Binding of a nanobody to a helical surface of DNA gyrase subunit A

The target is a segment of subunit A of DNA gyrase, the bacterial enzyme that supercoils DNA, from Pseudonocardia. Its binding site is mostly helical and mixes charged side chains with hydrophobic ones. The binder is a nanobody of 125 residues. All structures and outcomes here are computational predictions, with no experimental check.

Target sequence: MRPEGPQFSPEEHAEQLRLARERLAQLESLDLALGRWREVVEAIAASANRAEAVAALRGLLGVDENGAHSIVQLQWARLTRDTVGHIRQEIEEIRRDIDQLGG

Starting nanobody sequence: QVQLQESGGGLVQPGGSLRLSCAASGLDDDSRYLGWFRQAPGKEREFVAMISRRSGSTDYADSVKGRFTISRDNGKNTVYLQMDSLKPEDTAVYYCAANKGPPFAFRLARFVDSWGQGTQVTVSS

Co-folded model of the target and the binder:
């Protein structure tokens, strides 16, 4: 029999929901960047350094700093259709996690 | 049963680099994330980095963003933590971790399903 988790305290529940929403935002930023990958590559290549690239991506895509950092670290191999599909699957998993938490 | 074995810790000067490895075995298909936590003396274990086994996407604690990089091998059961620009406050025992749960749960040590035995990283001049 699988153990059911204990009820979370209001503070634990709020923290879990906050972290799930932060993770979702990060994954949504990656999905957005992968859909506009040519613009992303051009913006990064035009930047003098990582900090400039992060700022450029925030302006280009409207993503937060955490999302922009994730995009800058994106590896070329992650442009494949398999990877895009896996990111979208993980987005769906996290949306279900948020729904289960009542968010 | 899940077994996690860390390696690569050591002593390094401020500004230096180390690369940690974690060999994982016994992972089932339900394990969603692998990652790293660390524990400094007198402190609680804190999240450092994670990588999704499904997507390869990563997440990092604010204190290490831009300095640490988590990655995995193509075989999928070894993860690495490249630690650059190390600072004395990075001194800690680093633990490999695995969980099945929601991604937010992984950032909390309470929800980690499996731990390695830890590897010491010391950053000192």
């Amino acid at each position: 029999m699988r153990p059911e988790g204990p009820q979370f305290s209001p503070e634990e529940h709020a923290e879990q929901l906050r972290l799930a929403r932060e993770r979702l935002a990060q994954l949504e930023s990656l999905d957005l960047a992968l859909g506009r990958w040519r613009e992303v590559v051009e913006a990064i290549a035009a930047s003098a350094n990582r900090a400039e690239a992060v700022a450029a991506l925030r302006g280009l895509l409207g993503v937060d700093e955490n999302g922009a950092h994730s995009i800058v670290q994106l590896q070329w191999a992650r442009l494949t259709r398999d990877t895009v599909g896996h990111i979208r699957q993980e987005i769906e998993e996290i949306r279900r996690d948020i729904d289960q938490l009542g968010g | 049963q899940v077994q996690l074995q860390e390696s690569g810790g050591g002593l390094v000067q401020p500004g230096g680099s180390l690369r940690l490895s974690c060999a994982a075995s016994g992972l089932d298909d339900d394990s969603r994330y692998l990652g790293w936590f660390r524990q400094a003396p007198g402190k609680e274990r804190e999240f450092v980095a994670m990588i999704s086994r499904r997507s390869g996407s990563t997440d990092y604690a604010d204190s290490v963003k831009g300095r640490f990089t988590i990655s995995r091998d193509n075989g999928k059961n070894t993860v690495y933590l490249q630690m650059d620009s190390l600072k004395p406050e990075d001194t800690a025992v680093y633990y490999c971790a695995a969980n099945k749960g929601p991604p937010f749960a992984f950032r909390l040590a309470r929800f980690v399903d499996s731990w390695g035995q830890g590897t010491q990283v010391t950053v000192s001049s």

Residues are numbered sequentially along each chain, not by an antibody scheme. Of the binder's three variable loops, CDR1 initially meets target E90, E93 and D97, CDR2 spans target R23 and the helix around H86, and CDR3 rests against target F8, Q16, L19 and L101. Each variant is made from, and compared with, the best binder so far, called the working design.

Predicted affinity falls sharply with R32I in CDR1 and R107V in CDR3. R32 forms salt bridges with target E93 and D97, and R107 lies against target L19. The variant cannot be placed reliably on the target, and the effects of the two mutations cannot be separated.

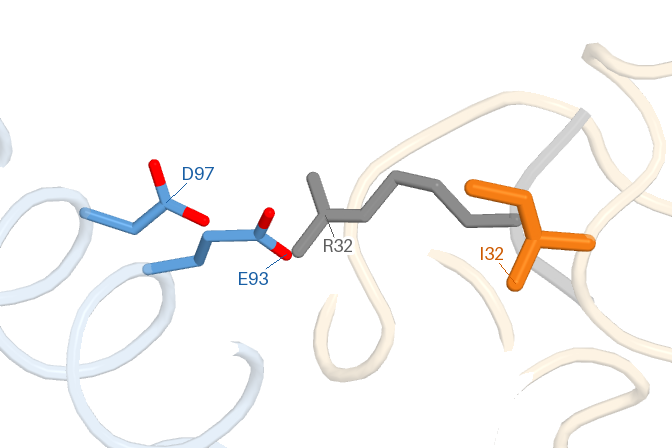
R32I is shown with target E93 and D97, with the old side chain in gray, the new one in orange and the target residues in blue. These views use one predicted model apiece and draw its polar contacts as dashes; the text goes by what most predictions agree on, which may be fewer bonds.

Under R54K in CDR2, the interface is predicted to become stronger. Lysine keeps the backbone hydrogen bond to target H86 and the salt bridge to E93, but gives up arginine's packing along that helix and its hydrogen bond to Q89. Elsewhere, binder D59 gains a hydrogen bond to target Q26. The smaller cationic group may let the loop settle better. R54K enters the working design.

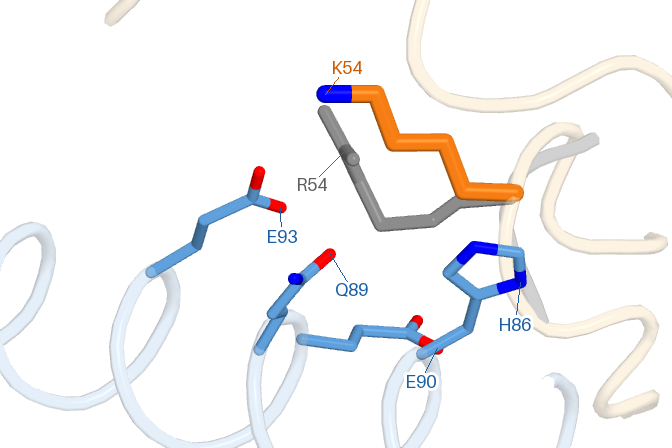
R54K is shown with target H86, Q89, E90 and E93.

S55T in CDR2 likely makes the nanobody a much looser binder, by the prediction. Serine fits against target H86 and I87 while hydrogen bonding to E90. Threonine retains a hydroxyl, so its added methyl may crowd this spot, although there is no dependable model of the complex to confirm it.

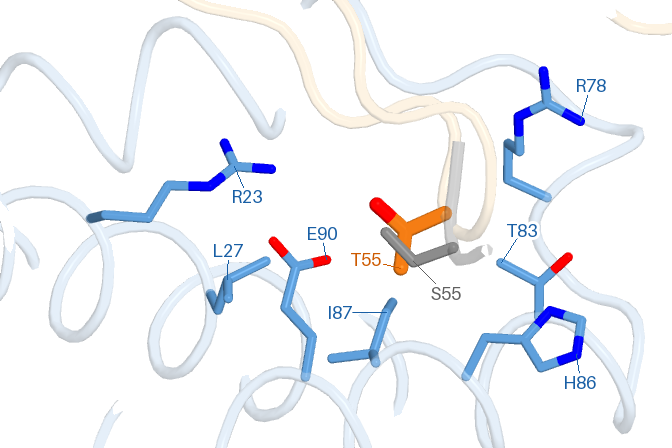
S55T is shown among target residues including H86, I87 and E90.

For the Y33M variant in CDR1, binding is expected to be weaker than the working design's. Tyrosine both packs against target E90 and hydrogen bonds to it, whereas methionine only grazes E90 and R23. Binder S57 also loses its bond to E90, and D59 its bond to target Q26. The tyrosine may therefore help to hold CDR2 in place.

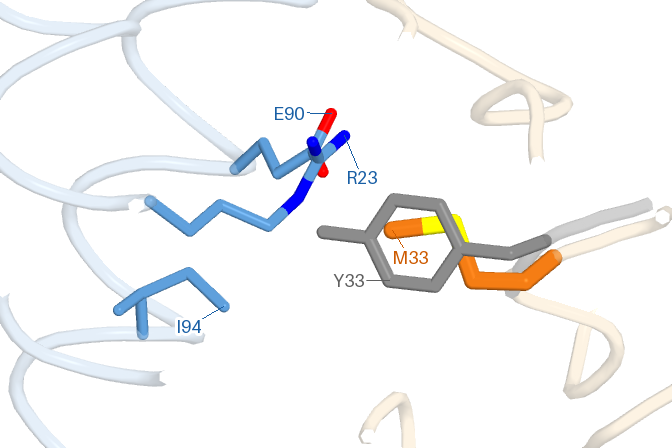
Y33M is shown with target R23, E90 and I94.

Modelled with the target, the R107F variant in CDR3 appears to be a far weaker binder. Arginine rests on target L19, and phenylalanine might seem a natural partner for a leucine, but no reliable binding mode emerges. The rigid ring may fit poorly, or the lost charge may matter.

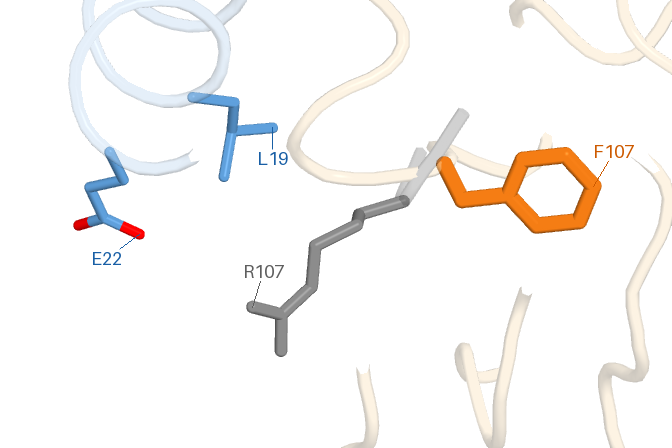
R107F, laid onto the earlier design's pose, is shown with target L19 and E22.

Predicted affinity goes down with G56K in CDR2. Both glycine and lysine make only marginal contact with target R78. Binder A105 gains a backbone hydrogen bond to target Q16, but binder D59, L108 and F111 lose contacts with target Q26, L19 and Q16, respectively. Repulsion from R78 and the loss of glycine's backbone freedom are both plausible causes.

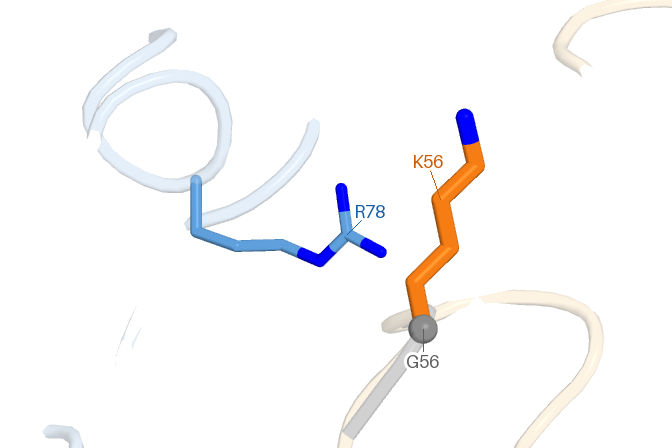
G56K is shown beside target R78.

Under R32K in CDR1, the computed interface becomes weaker. Arginine lies along target E93 and pairs with both E93 and D97, while the lysine variant's placement is uncertain. Since the charge is conserved, the reach and broad guanidinium group of arginine probably matter for spanning these carboxylates.

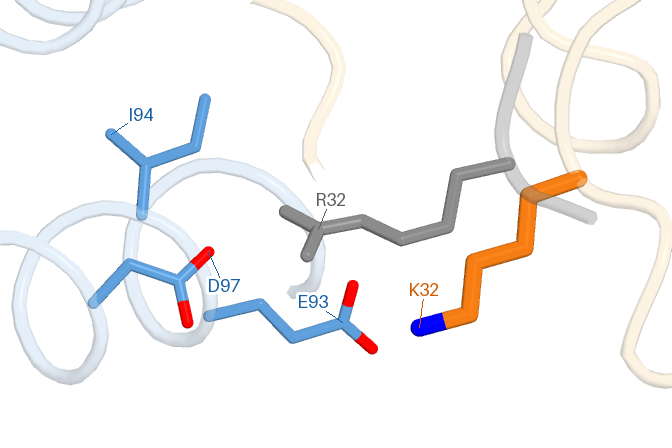
R32K is shown with target E93, I94 and D97.

S52K in CDR2 is predicted to make the nanobody a looser binder. In the working design, serine sits at the edge of contact with target R23 and E90. The variant has no trustworthy pose, but a long cationic side chain may be hard to accommodate so near R23.

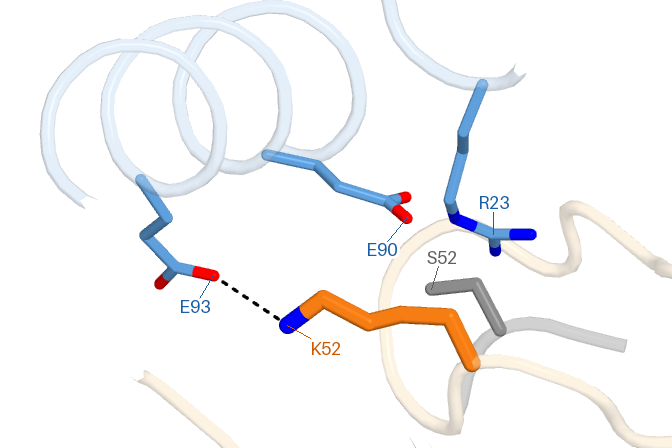
S52K is shown with target R23, E90 and E93.

With R32S in CDR1 and S55Q in CDR2, binding is expected to be far weaker. Serine cannot reproduce arginine's salt bridges to target E93 and D97, and glutamine adds bulk where S55 meets target H86, I87 and E90. Either mutation could be responsible, and the modelled complex is too uncertain to distinguish them.

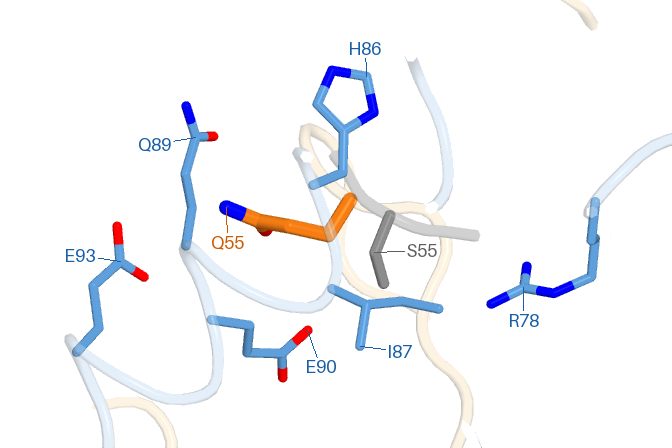
S55Q is shown among target residues including H86, I87 and E90.

The variant combining S57G in CDR2 with F104L in CDR3 appears, as modelled, to be a weaker binder. Glycine gives up serine's hydrogen bonds to target R23 and E90. Residue 104 leaves target D97 to pack against L19 and R23, with a backbone hydrogen bond to Q16. The whole binder shifts, and its Y33 and S55 lose packing against target E90 and H86, so the cost cannot be assigned to one position.

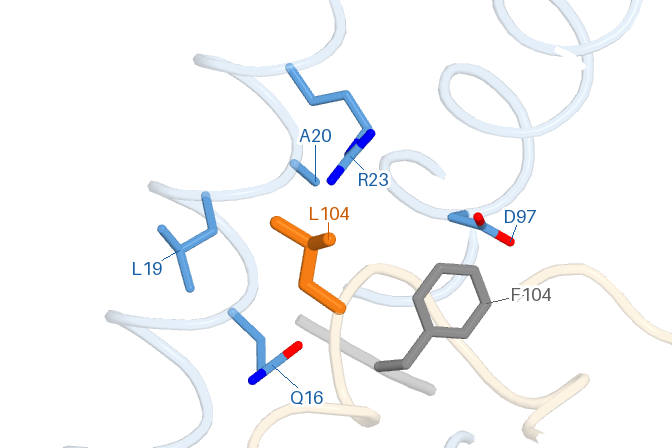
F104L is shown with target Q16, L19, A20, R23 and D97.

Predicted affinity drops with F104H in CDR3. Histidine keeps phenylalanine's contact with target D97 and also reaches Q16, L19 and A20, while binder P102 and P103 settle onto target D97 and I94. However, binder Y33 loses its hold on target E90, and D59 its bond to target Q26. The added packing apparently fails to repay these losses.

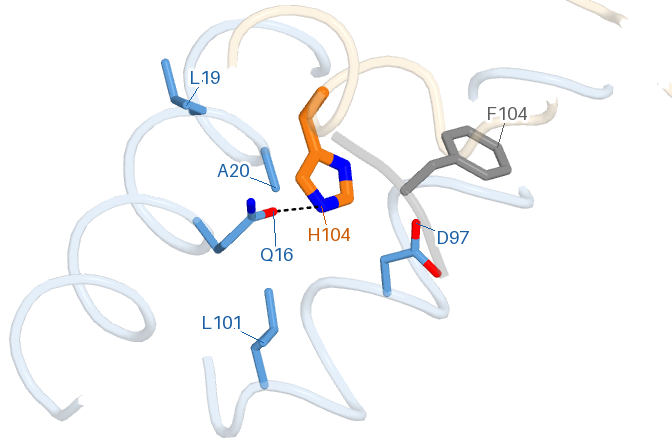
F104H is shown with target Q16, L19, A20, D97 and L101, with the old binder laid onto the new pose.

Under S52H and S57L, both in CDR2, the interface is predicted to weaken. Histidine packs against target E90 and hydrogen bonds to E93, where serine made little contact. Leucine trades the bonds to target R23 and E90 for packing against L27, L30, R78 and I87. These local gains may be outweighed elsewhere, as binder Y33 and L108 lose packing and D59 loses its hydrogen bond.

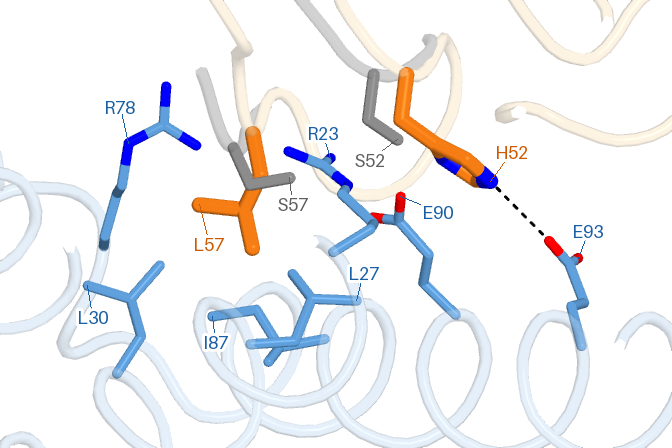
S52H and S57L are shown with target R23, L27, L30, R78, I87, E90 and E93.

D59L in CDR2 is expected to make the nanobody a much looser binder. Aspartate touches target Q26 and hydrogen bonds to it, which a leucine side chain cannot do. No credible pose is found for the variant, and that bond alone is a thin explanation for so large an effect.

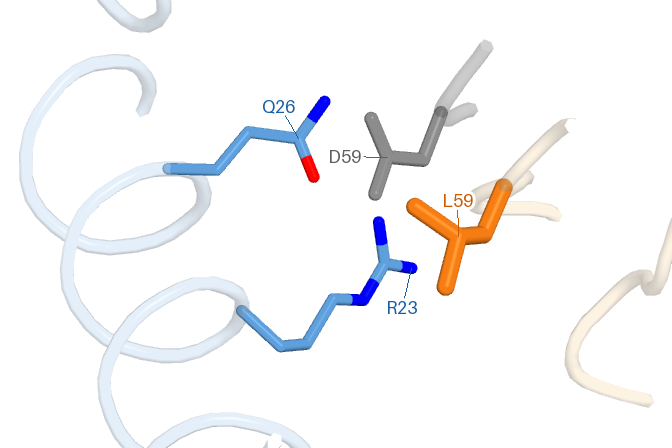
D59L is shown with target R23 and Q26.

For T58Y in CDR2 together with F111L in CDR3, expected binding is weaker than the working design's. T58 bonds to target R23 through the backbone, and F111 covers target F8 and Q16. A bulky tyrosine could disturb the former and a smaller leucine could diminish the latter, but the variant's position on the target is unresolved.

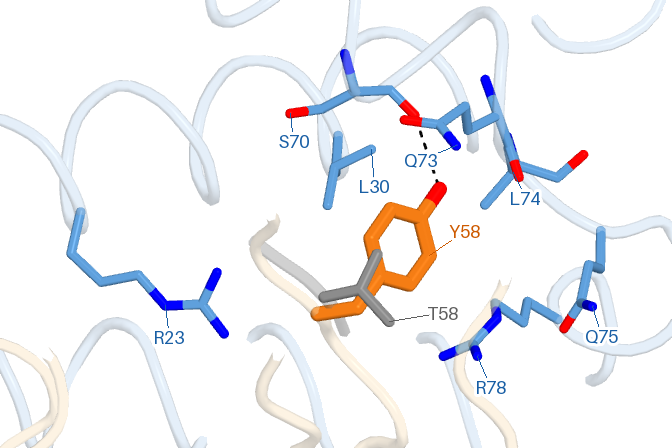
T58Y is shown among target residues including R23, L30, L74 and R78.

Modelled with Y33N in CDR1 and F104S in CDR3, the nanobody appears to bind far more weakly. Small polar side chains replace the aromatic rings that meet target E90 and D97, and no convincing complex results. The loss of packing surface is a reasonable explanation, although each mutation's share is unknown.

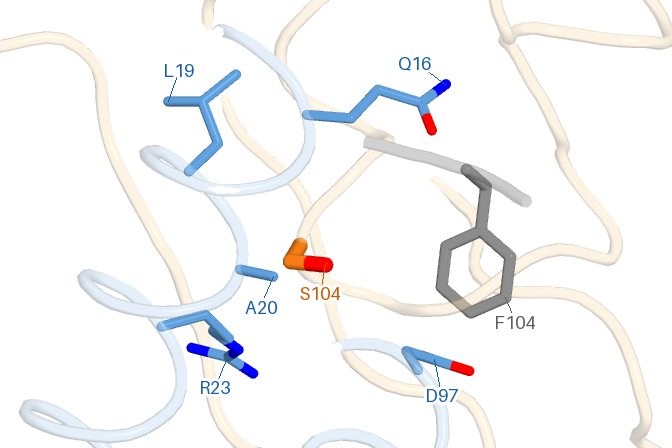
F104S, laid onto the earlier design's pose, is shown with target Q16, L19, A20, R23 and D97.

Predicted affinity goes down with Y33F in CDR1. Removing only the hydroxyl abolishes the hydrogen bond to target E90 and leaves the ring scarcely touching E90 or R23. As with Y33M, binder S57 and D59 lose their bonds to target E90 and Q26. This suggests that the ring alone is insufficient and that the hydroxyl anchors it.

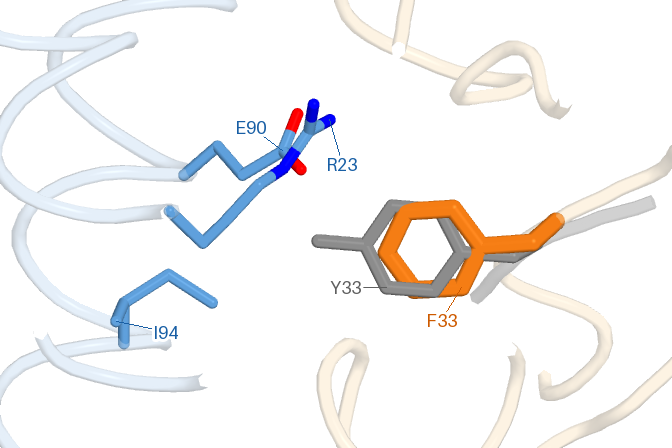
Y33F is shown with target R23, E90 and I94.

Under S57I in CDR2 and L108R in CDR3, the predicted interface becomes stronger. Isoleucine gives up serine's bond to target E90, but makes a backbone hydrogen bond to R23 and packs against R23, L27, L30 and I87. Arginine exchanges leucine's contact with target L19 for a salt bridge to E15. Binder S52 gains a bond to target R23, while D59 loses its bond to target Q26, which is evidently dispensable. Each new side chain suits its surroundings, though neither can be credited alone. Both join R54K in the working design.

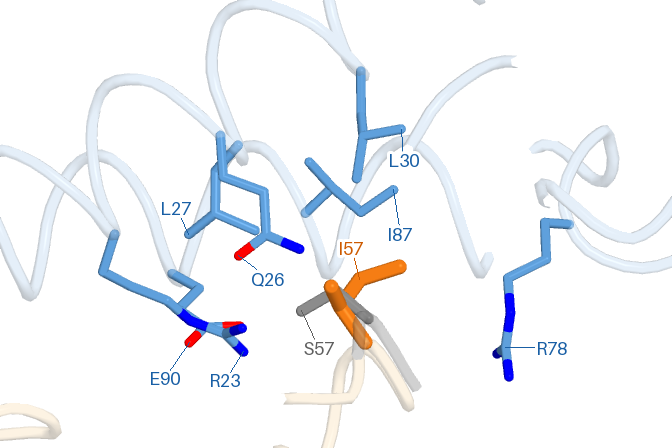
S57I is shown among target residues including R23, L27, L30 and I87.

D59P in CDR2 with R108K in CDR3 is predicted to give a much looser binder. D59 now only brushes target R23, while R108 pairs with target E15. Proline may distort the backbone, and lysine may reach E15 less well, but without a reliable pose both ideas remain conjecture.

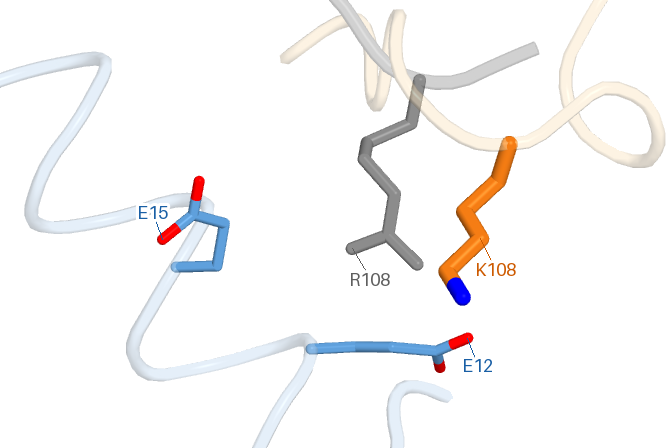
R108K is shown with target E12 and E15.

For the F104V variant in CDR3, binding is expected to be stronger than the working design's. Phenylalanine at this stage contacts target A20, D97 and L101, whereas valine sits against Q16, L19 and A20 on a single helix. Histidine also reached these residues without benefit, so valine's compact, nonpolar shape may be what helps. F104V is retained.

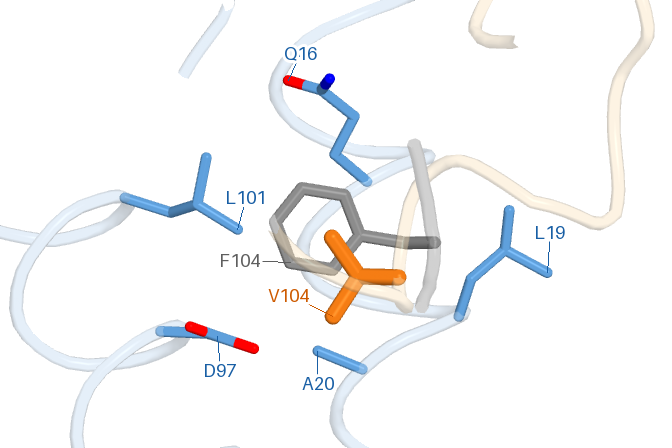
F104V is shown with target Q16, L19, A20, D97 and L101.

The best design overall carries R54K, S57I, F104V and L108R. It is predicted to bind far better than the starting nanobody, and its interface is modelled with moderate confidence.

Final nanobody sequence: QVQLQESGGGLVQPGGSLRLSCAASGLDDDSRYLGWFRQAPGKEREFVAMISRKSGITDYADSVKGRFTISRDNGKNTVYLQMDSLKPEDTAVYYCAANKGPPVAFRRARFVDSWGQGTQVTVSS

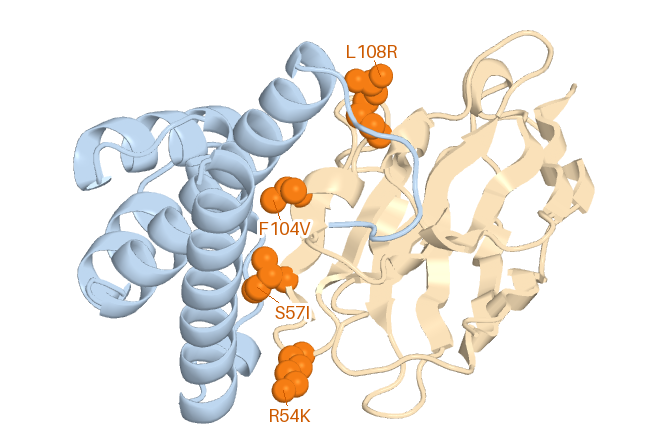
The final complex is shown with the target in pale blue, the binder in pale orange and the side chains that differ from the start as orange spheres.

The predictions favor a binder that meets this target's acidic residues with positive charges and hydroxyl groups. In CDR1, that means arginine at 32 for target E93 and D97, and tyrosine at 33 for target E90. In CDR2, it means small serines at 52 and 55, which also bond to E90, and lysine at 54, which ends up against target H86. Glycine at 56 and threonine at 58 accompany backbone hydrogen bonds to target R78 and Q26.

They also favor isoleucine at 57, on the hydrophobic patch of target L27, L30 and I87, in combination with arginine at 108 opposite target E15. The rest of CDR3 fares best with a compact valine at 104 and arginine at 107, both by target L19, while binder R110 and F111 engage target F8 and E12. The predictions disfavor larger side chains at 52, 55 and 56, removal of the hydroxyl at 33, replacement of R32 or R107, and leucine or possibly proline at 59. Even conservative mutations can be costly here, and added local packing tends not to help when it loosens the hold of binder Y33 on target E90.